The target is a Flavobacterium protein annotated as "Plasmid stabilization system".

Here is its sequence: MNYNVKILEEARFDFIESFEYYKEINLKLGEQFKNSFKRSLKTIKSNPLLFQIRYNNTRVIFVKSFPYLIHFSLEGDTILIKAIFHTSRDSKIWITRK

And here is our starting antibody Fv, numbered sequentially along each chain: VH: QVQLQESGPGLVKPSETLSLTCTVSGFSVSKSYWHWVRQAPGKGLEWLGVINPVGRPSYNTPFTSRLTISVDTSKNQFSLKLSSVTAADTAVYYCARTKKLYLLHWGQGTLVTVSS VL: EIVLTQSPDFQSVTPKEKVTITCRASQSLGHRLHWYQQKPDQSPKLLIKHVNILESGIPSRFSGSGSGTDFTLTINSLEAEDAATYYCQQGIPRSATFGQGTKLEIK

Nothing here comes from an assay: every structure and every effect on binding is a model's prediction.

## Trial 1: VH 53 and VL 94

We begin with VH Pro53→Glu + VL Arg94→Tyr, which comes out far behind in the prediction. In the parent sequence, our best design so far, VH Pro53 rests on target Phe13 and VL Arg94 forms a salt bridge with target Glu10. The variant cannot be placed reliably, so we cannot tell which mutation does the damage. We keep the parent sequence, as we will whenever a variant fails to beat it.

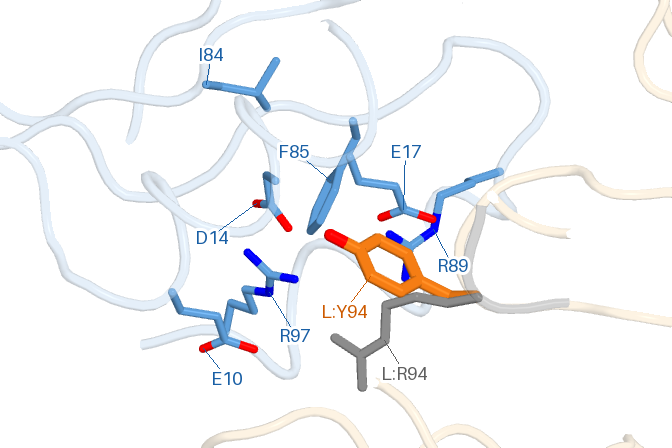
VL Arg94→Tyr is overlaid on the parent's pose, with the old side chain gray, the new one orange, and target residues including Glu10, Arg89 and Arg97 blue. Only one of the repeated predictions is pictured each time, with dashes for its possible hydrogen bonds; the text counts only contacts that most of the models share.

## Trial 2: VH 100

VH Lys100→Ala is predicted to strengthen binding greatly. In CDR-H3, the lysine lies against target Glu24 without forming a salt bridge. Alanine fits against both Glu20 and Glu24, and neighbouring VH Lys99 now pairs with Glu24. Removing a positive charge beside acids may seem odd, but the smaller side chain probably lets the loop settle. We carry Ala100 forward.

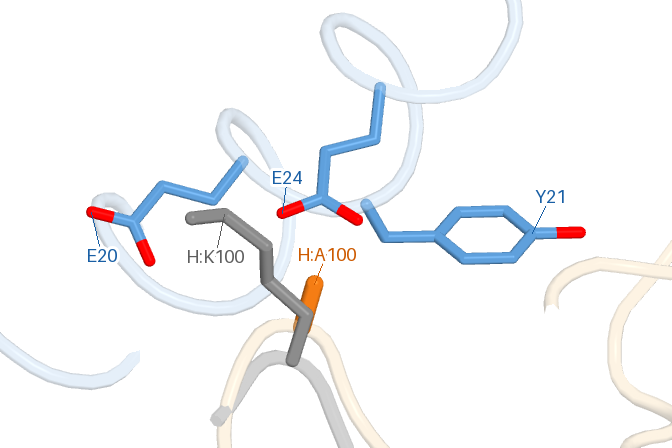
VH Lys100→Ala is shown beside target Glu20, Tyr21 and Glu24.

## Trial 3: VH 56

With VH Arg56→Gly, the antibody is predicted to bind far more weakly. This CDR-H2 arginine makes a salt bridge to target Glu10 and a hydrogen bond to the backbone of target Thr96. Glycine has no side chain to do either, and no dependable pose emerges, suggesting that the arginine is an anchor.

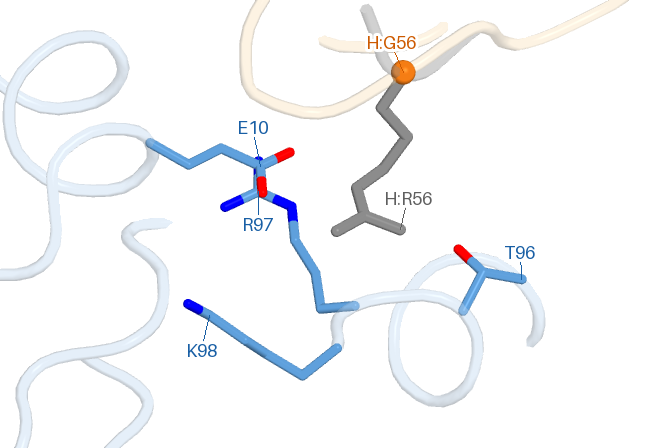
VH Arg56→Gly is overlaid on the parent's pose near target Glu10, Thr96 and Arg97.

## Trial 4: VH 100 and VL 49

Next, VH Ala100→Lys + VL Lys49→Arg is predicted to weaken binding sharply. The new framework arginine pairs with target Glu24, but the restored lysine finds no lasting partner, and VH Lys99 loses its own bridge to Glu24. That echoes trial 2 and points to VH 100 as the likely cause.

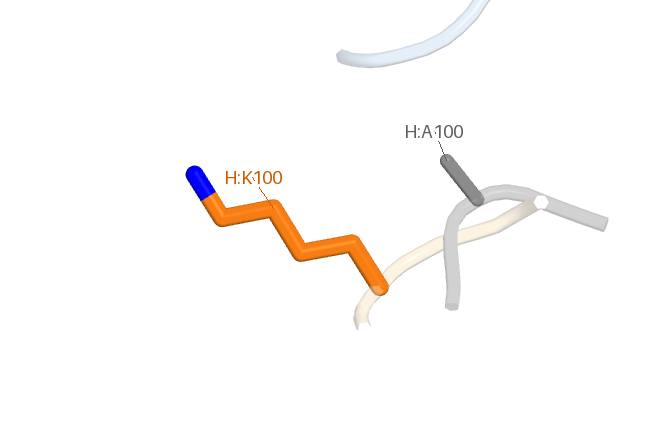
VH Ala100→Lys is shown with the parent laid onto the new pose and no target residue near enough to draw.

## Trial 5: VH 54 and 102

The prediction puts VH Val54→Ile + VH Tyr102→Pro far behind. Isoleucine adds contact with target Phe13, but proline gives up the tyrosine's hydrogen bond to target Glu24, and the VH Lys99 salt bridge goes too. The losses in CDR-H3 plausibly outweigh the extra packing in CDR-H2.

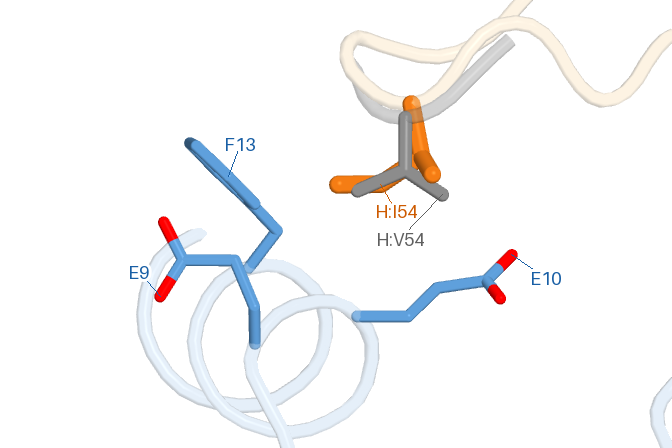
VH Val54→Ile appears with target Glu9, Glu10 and Phe13.

## Trial 6: VH 33, VH 102 and VL 94

VH Tyr33→Leu + VH Tyr102→Leu + VL Arg94→Tyr is predicted to bind much more weakly. Lacking hydroxyls, the leucines drop hydrogen bonds to the target's Phe13 backbone and Glu24. VL Tyr94 offers a hydrogen bond to target Asp14 where arginine has salt bridges to Asp14 and Glu17. With polar contacts suffering at every mutated site, we cannot apportion the blame.

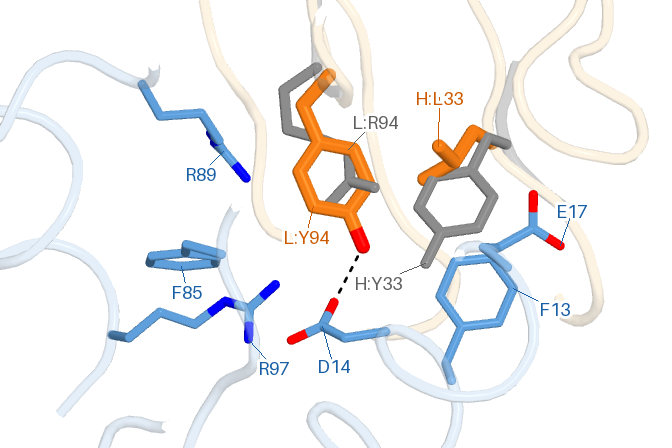
VL Arg94→Tyr and VH Tyr33→Leu are drawn with target Phe13, Asp14, Glu17 and Arg89.

## Trial 7: VL 32 and 93

Now VL Arg32→His + VL Pro93→Asn, which comes out ahead in the prediction. In CDR-L1, histidine stays against target Tyr21 but surrenders hydrogen bonds to Tyr22, Tyr68 and His86. In CDR-L3, asparagine trades contact with target His86 for a hydrogen bond to Ser88 and packing against Arg89. VH Tyr33 also gains hydrogen bonds to target Asp14. Both mutations join the parent sequence, though this trial cannot separate them.

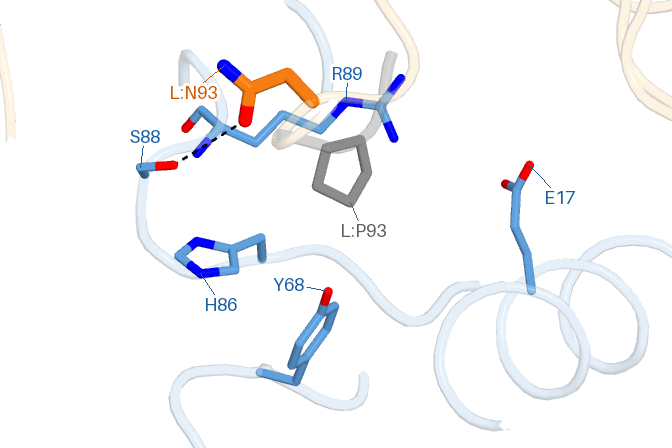
VL Pro93→Asn is shown near target His86, Ser88 and Arg89.

## Trial 8: VL 31, 53 and 93

VL His31→Phe + VL Ile53→Gln + VL Asn93→Pro leaves predicted binding about the same. Phenylalanine keeps the histidine's contacts, glutamine in CDR-L2 bonds to the backbone of target Glu24, and proline returns to target His86. Meanwhile VH Tyr33 loses its bonds to target Asp14. Gains and losses may cancel, and the parent sequence stands.

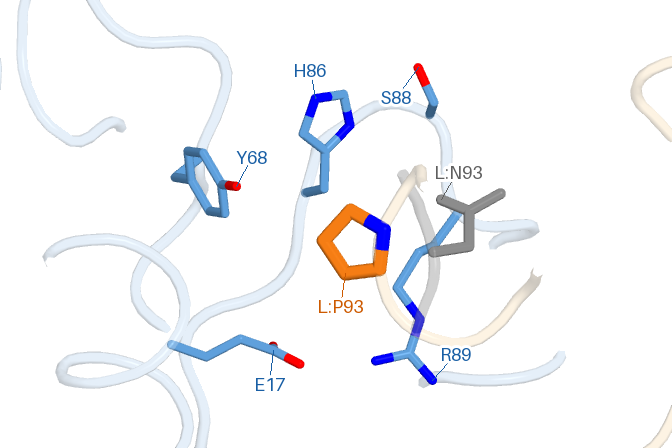
VL Asn93→Pro appears beside target His86, Ser88 and Arg89.

## Trial 9: VL 32

On its own, VL His32→Arg is predicted to weaken binding. Arginine recovers hydrogen bonds to target Tyr22 and Tyr68, yet VH Tyr33 and VL Arg94 let go of the target's Asp14 backbone, and VH Ala100 leaves Glu24. So histidine earns its place, perhaps because its compact ring lets the other loops sit better.

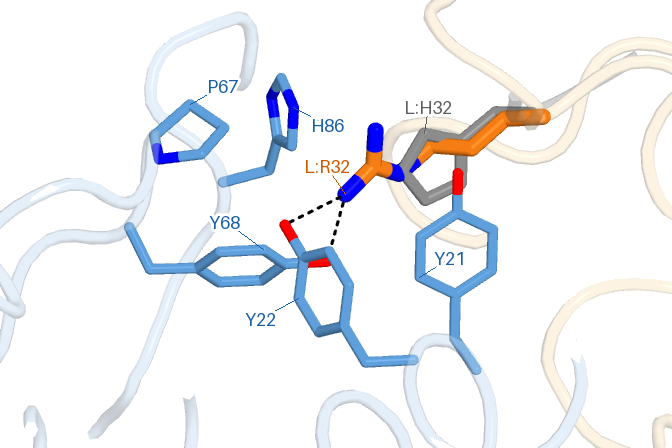
VL His32→Arg is drawn with target Tyr21, Tyr22 and Tyr68.

## Trial 10: VL 31

VL His31→Phe comes out level in the prediction. Either ring lies against target Tyr21 and Ile25, and the hydrogen bond to Tyr21 comes from the antibody's backbone, so it survives the swap. Histidine stays.

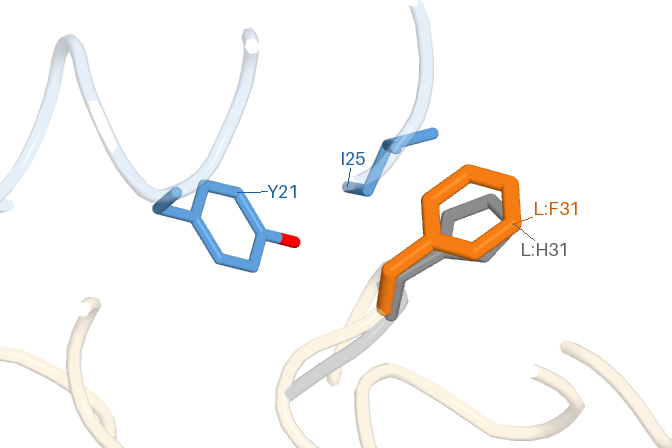
VL His31→Phe is shown against target Tyr21 and Ile25.

## Trial 11: VL 92 and 94

With VL Ile92→Asp + VL Arg94→Tyr, predicted binding is far weaker. Aspartate loses the isoleucine's contact with target His86 and finds no stable replacement. Tyrosine hydrogen-bonds to target Asp14 but cannot reproduce the salt bridges to Asp14 and Glu17. Every variant carrying VL Tyr94 has fallen far behind, which makes it a suspect, although it never appears alone.

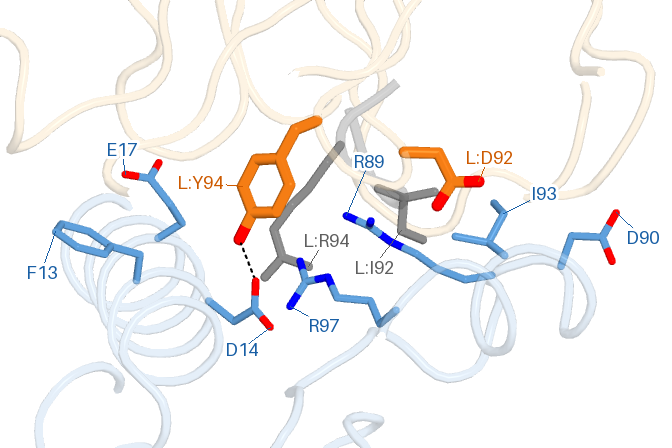
VL Arg94→Tyr and VL Ile92→Asp appear among target Asp14, Glu17, Arg89 and Asp90.

## Trial 12: VL 30

VL Gly30→Ser makes essentially no difference to predicted binding. Both residues only graze target Tyr21, so this CDR-L1 position seems peripheral. We keep glycine.

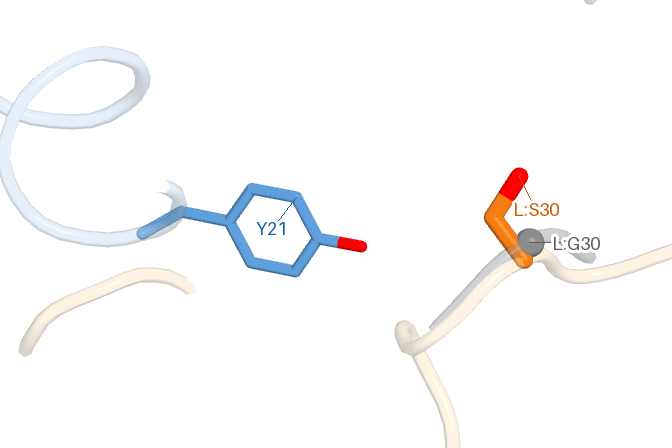
VL Gly30→Ser is shown near target Tyr21.

## Trial 13: VH 98, VL 92 and VL 93

VH Thr98→Met + VL Ile92→Asp + VL Asn93→Leu is predicted to bind more tightly. The longer methionine lies against target Glu17, which threonine hardly reaches. Leucine sits on target Asp14 and Glu17, whereas asparagine faces Ser88 and Arg89. This time aspartate retains target His86 and hydrogen-bonds to Tyr68, despite the nearby negative charge of Asp90. VL Arg94 also gains a salt bridge to target Glu10. CDR-L3 seems to resettle as a unit, and we carry all three mutations forward without crediting any one.

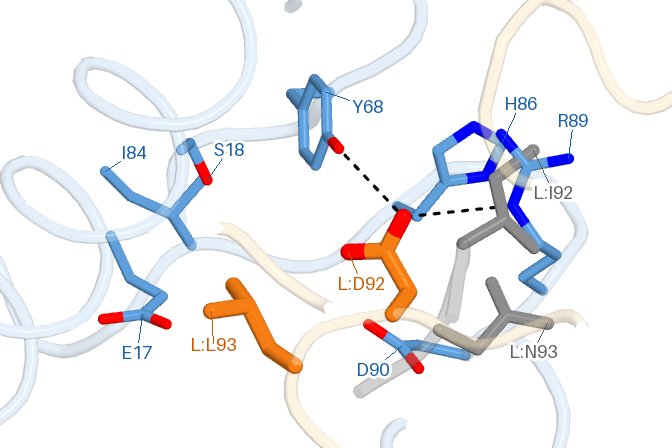
VL Asn93→Leu and VL Ile92→Asp are shown with the parent laid onto the new pose, near target Glu17, Tyr68, His86 and Asp90.

## Trial 14: VH 102 and VL 94

VH Tyr102→Gln + VL Arg94→Trp comes out behind in the prediction. Glutamine preserves the hydrogen bond to target Glu24 but not the ring's packing. Tryptophan covers target Phe85 and Ile93, but forfeits the salt bridges to Glu10 and Asp14 and the bond to the Ile84 backbone. Each replacement appears to do only part of the job.

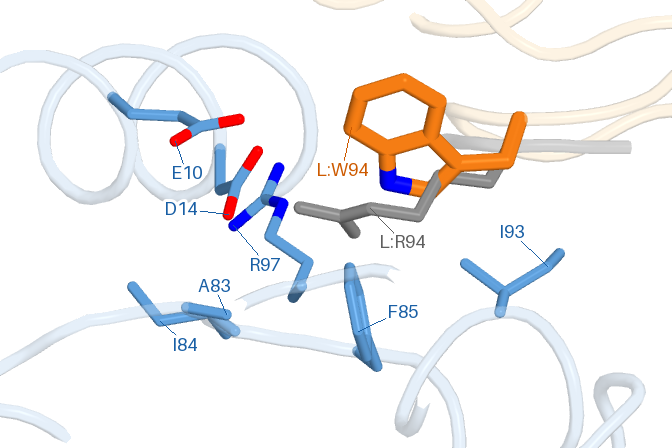
VL Arg94→Trp is drawn with target Glu10, Asp14, Phe85, Ile93 and Arg97.

## Trial 15: VL 31 and 94

Together, VL His31→Phe + VL Arg94→Lys are predicted to weaken binding. Phenylalanine again keeps the existing contacts. Lysine still touches target Phe85 but, despite its charge, bridges neither Glu10 nor Asp14. Since the phenylalanine is neutral in trial 10, lysine is the likelier cause.

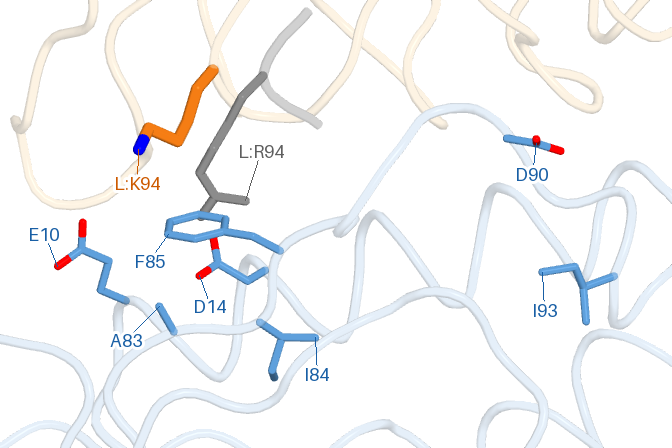
VL Arg94→Lys appears with target Glu10, Asp14, Ile84 and Phe85.

## Trial 16: VH 56 and 100

For VH Arg56→Asn + VH Ala100→Asn, the prediction is much weaker binding. In the parent sequence, the arginine pairs with target Glu10, and the alanine nestles among target Glu20, Tyr21 and Glu24. The variant has no trustworthy pose, so lost charge and crowding are only inferences, though they agree with trials 2 to 4.

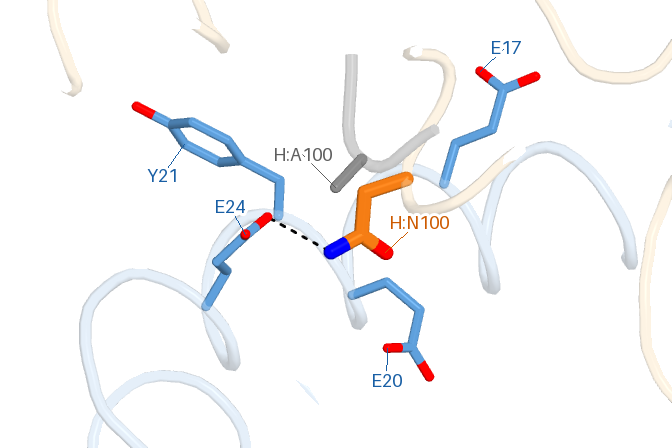
VH Ala100→Asn is shown with target Glu17, Glu20, Tyr21 and Glu24.

## Trial 17: VL 93

The VL Leu93→Tyr variant is predicted to bind more weakly. Tyrosine keeps the packing on target Asp14 and Glu17 and adds hydrogen bonds to Ser18 and the Asp14 backbone. However, VH Arg56, Ala100 and Leu101 lose contacts with target Arg97, Glu24 and Glu17, respectively. The larger ring may gain locally while nudging VH out of place.

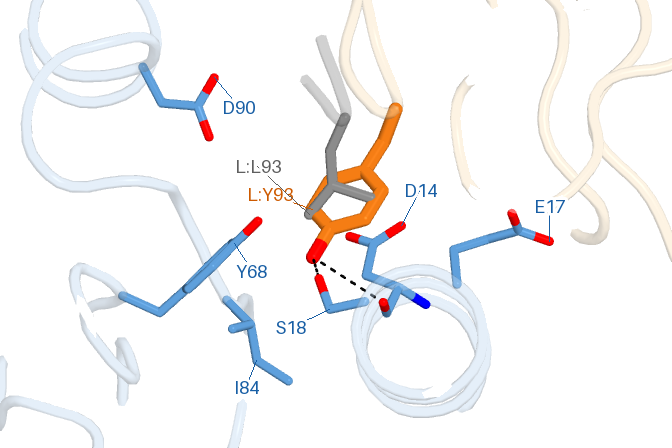
VL Leu93→Tyr is drawn beside target Asp14, Glu17 and Ser18.

## Trial 18: VL 94

Taken alone, VL Arg94→Lys comes out behind in the prediction. Lysine stays against target Phe85 and Ile93 but loses the links to Glu10, Asp14 and the Ile84 backbone, while VL Asp92 parts from target Tyr68 and His86. Charge alone seems insufficient: arginine's broad guanidinium group can engage several partners at once.

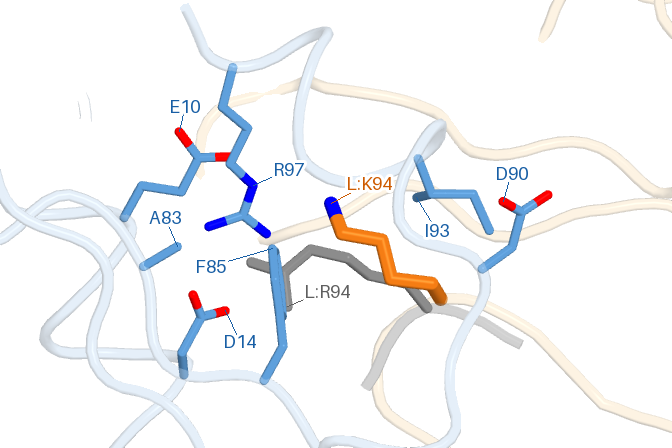
VL Arg94→Lys is shown among target Glu10, Asp14, Phe85, Ile93 and Arg97.

## The design and its target

The best design is the one from trial 13, predicted to bind far more tightly than the start. It carries VH Thr98→Met + VH Lys100→Ala + VL Arg32→His + VL Ile92→Asp + VL Pro93→Leu.

Here is its sequence: VH: QVQLQESGPGLVKPSETLSLTCTVSGFSVSKSYWHWVRQAPGKGLEWLGVINPVGRPSYNTPFTSRLTISVDTSKNQFSLKLSSVTAADTAVYYCARMKALYLLHWGQGTLVTVSS VL: EIVLTQSPDFQSVTPKEKVTITCRASQSLGHHLHWYQQKPDQSPKLLIKHVNILESGIPSRFSGSGSGTDFTLTINSLEAEDAATYYCQQGDLRSATFGQGTKLEIK

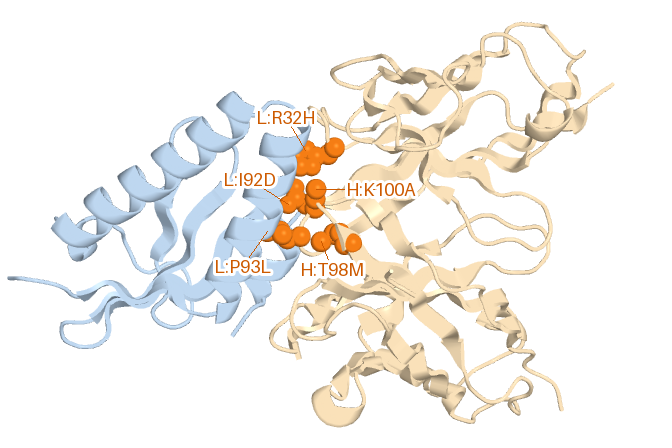
The final complex shows the target in pale blue and the antibody in pale orange, with side chains that differ from the start as orange spheres.

So what does this target want? Along its acidic helix, the predictions favor well-placed positive charges: arginine at VH 56 for target Glu10, and arginine at VL 94 for Glu10 and Asp14. They favor a small residue at VH 100, with VH Lys99 reaching target Glu24. They also support keeping the tyrosines at VH 33 and 102, which both pack and hydrogen-bond, although neither is mutated alone.

Around target Tyr21, the predictions prefer histidine to arginine at VL 32 and accept histidine or phenylalanine at VL 31. They favor VH Met98, VL Asp92 and VL Leu93 as a set.

They argue against shortening VH Arg56, enlarging VH Ala100, or replacing VL Arg94, even with lysine. And they caution against arginine at VL 32 or tyrosine at VL 93, whose extra hydrogen bonds come with lost contacts elsewhere in the interface.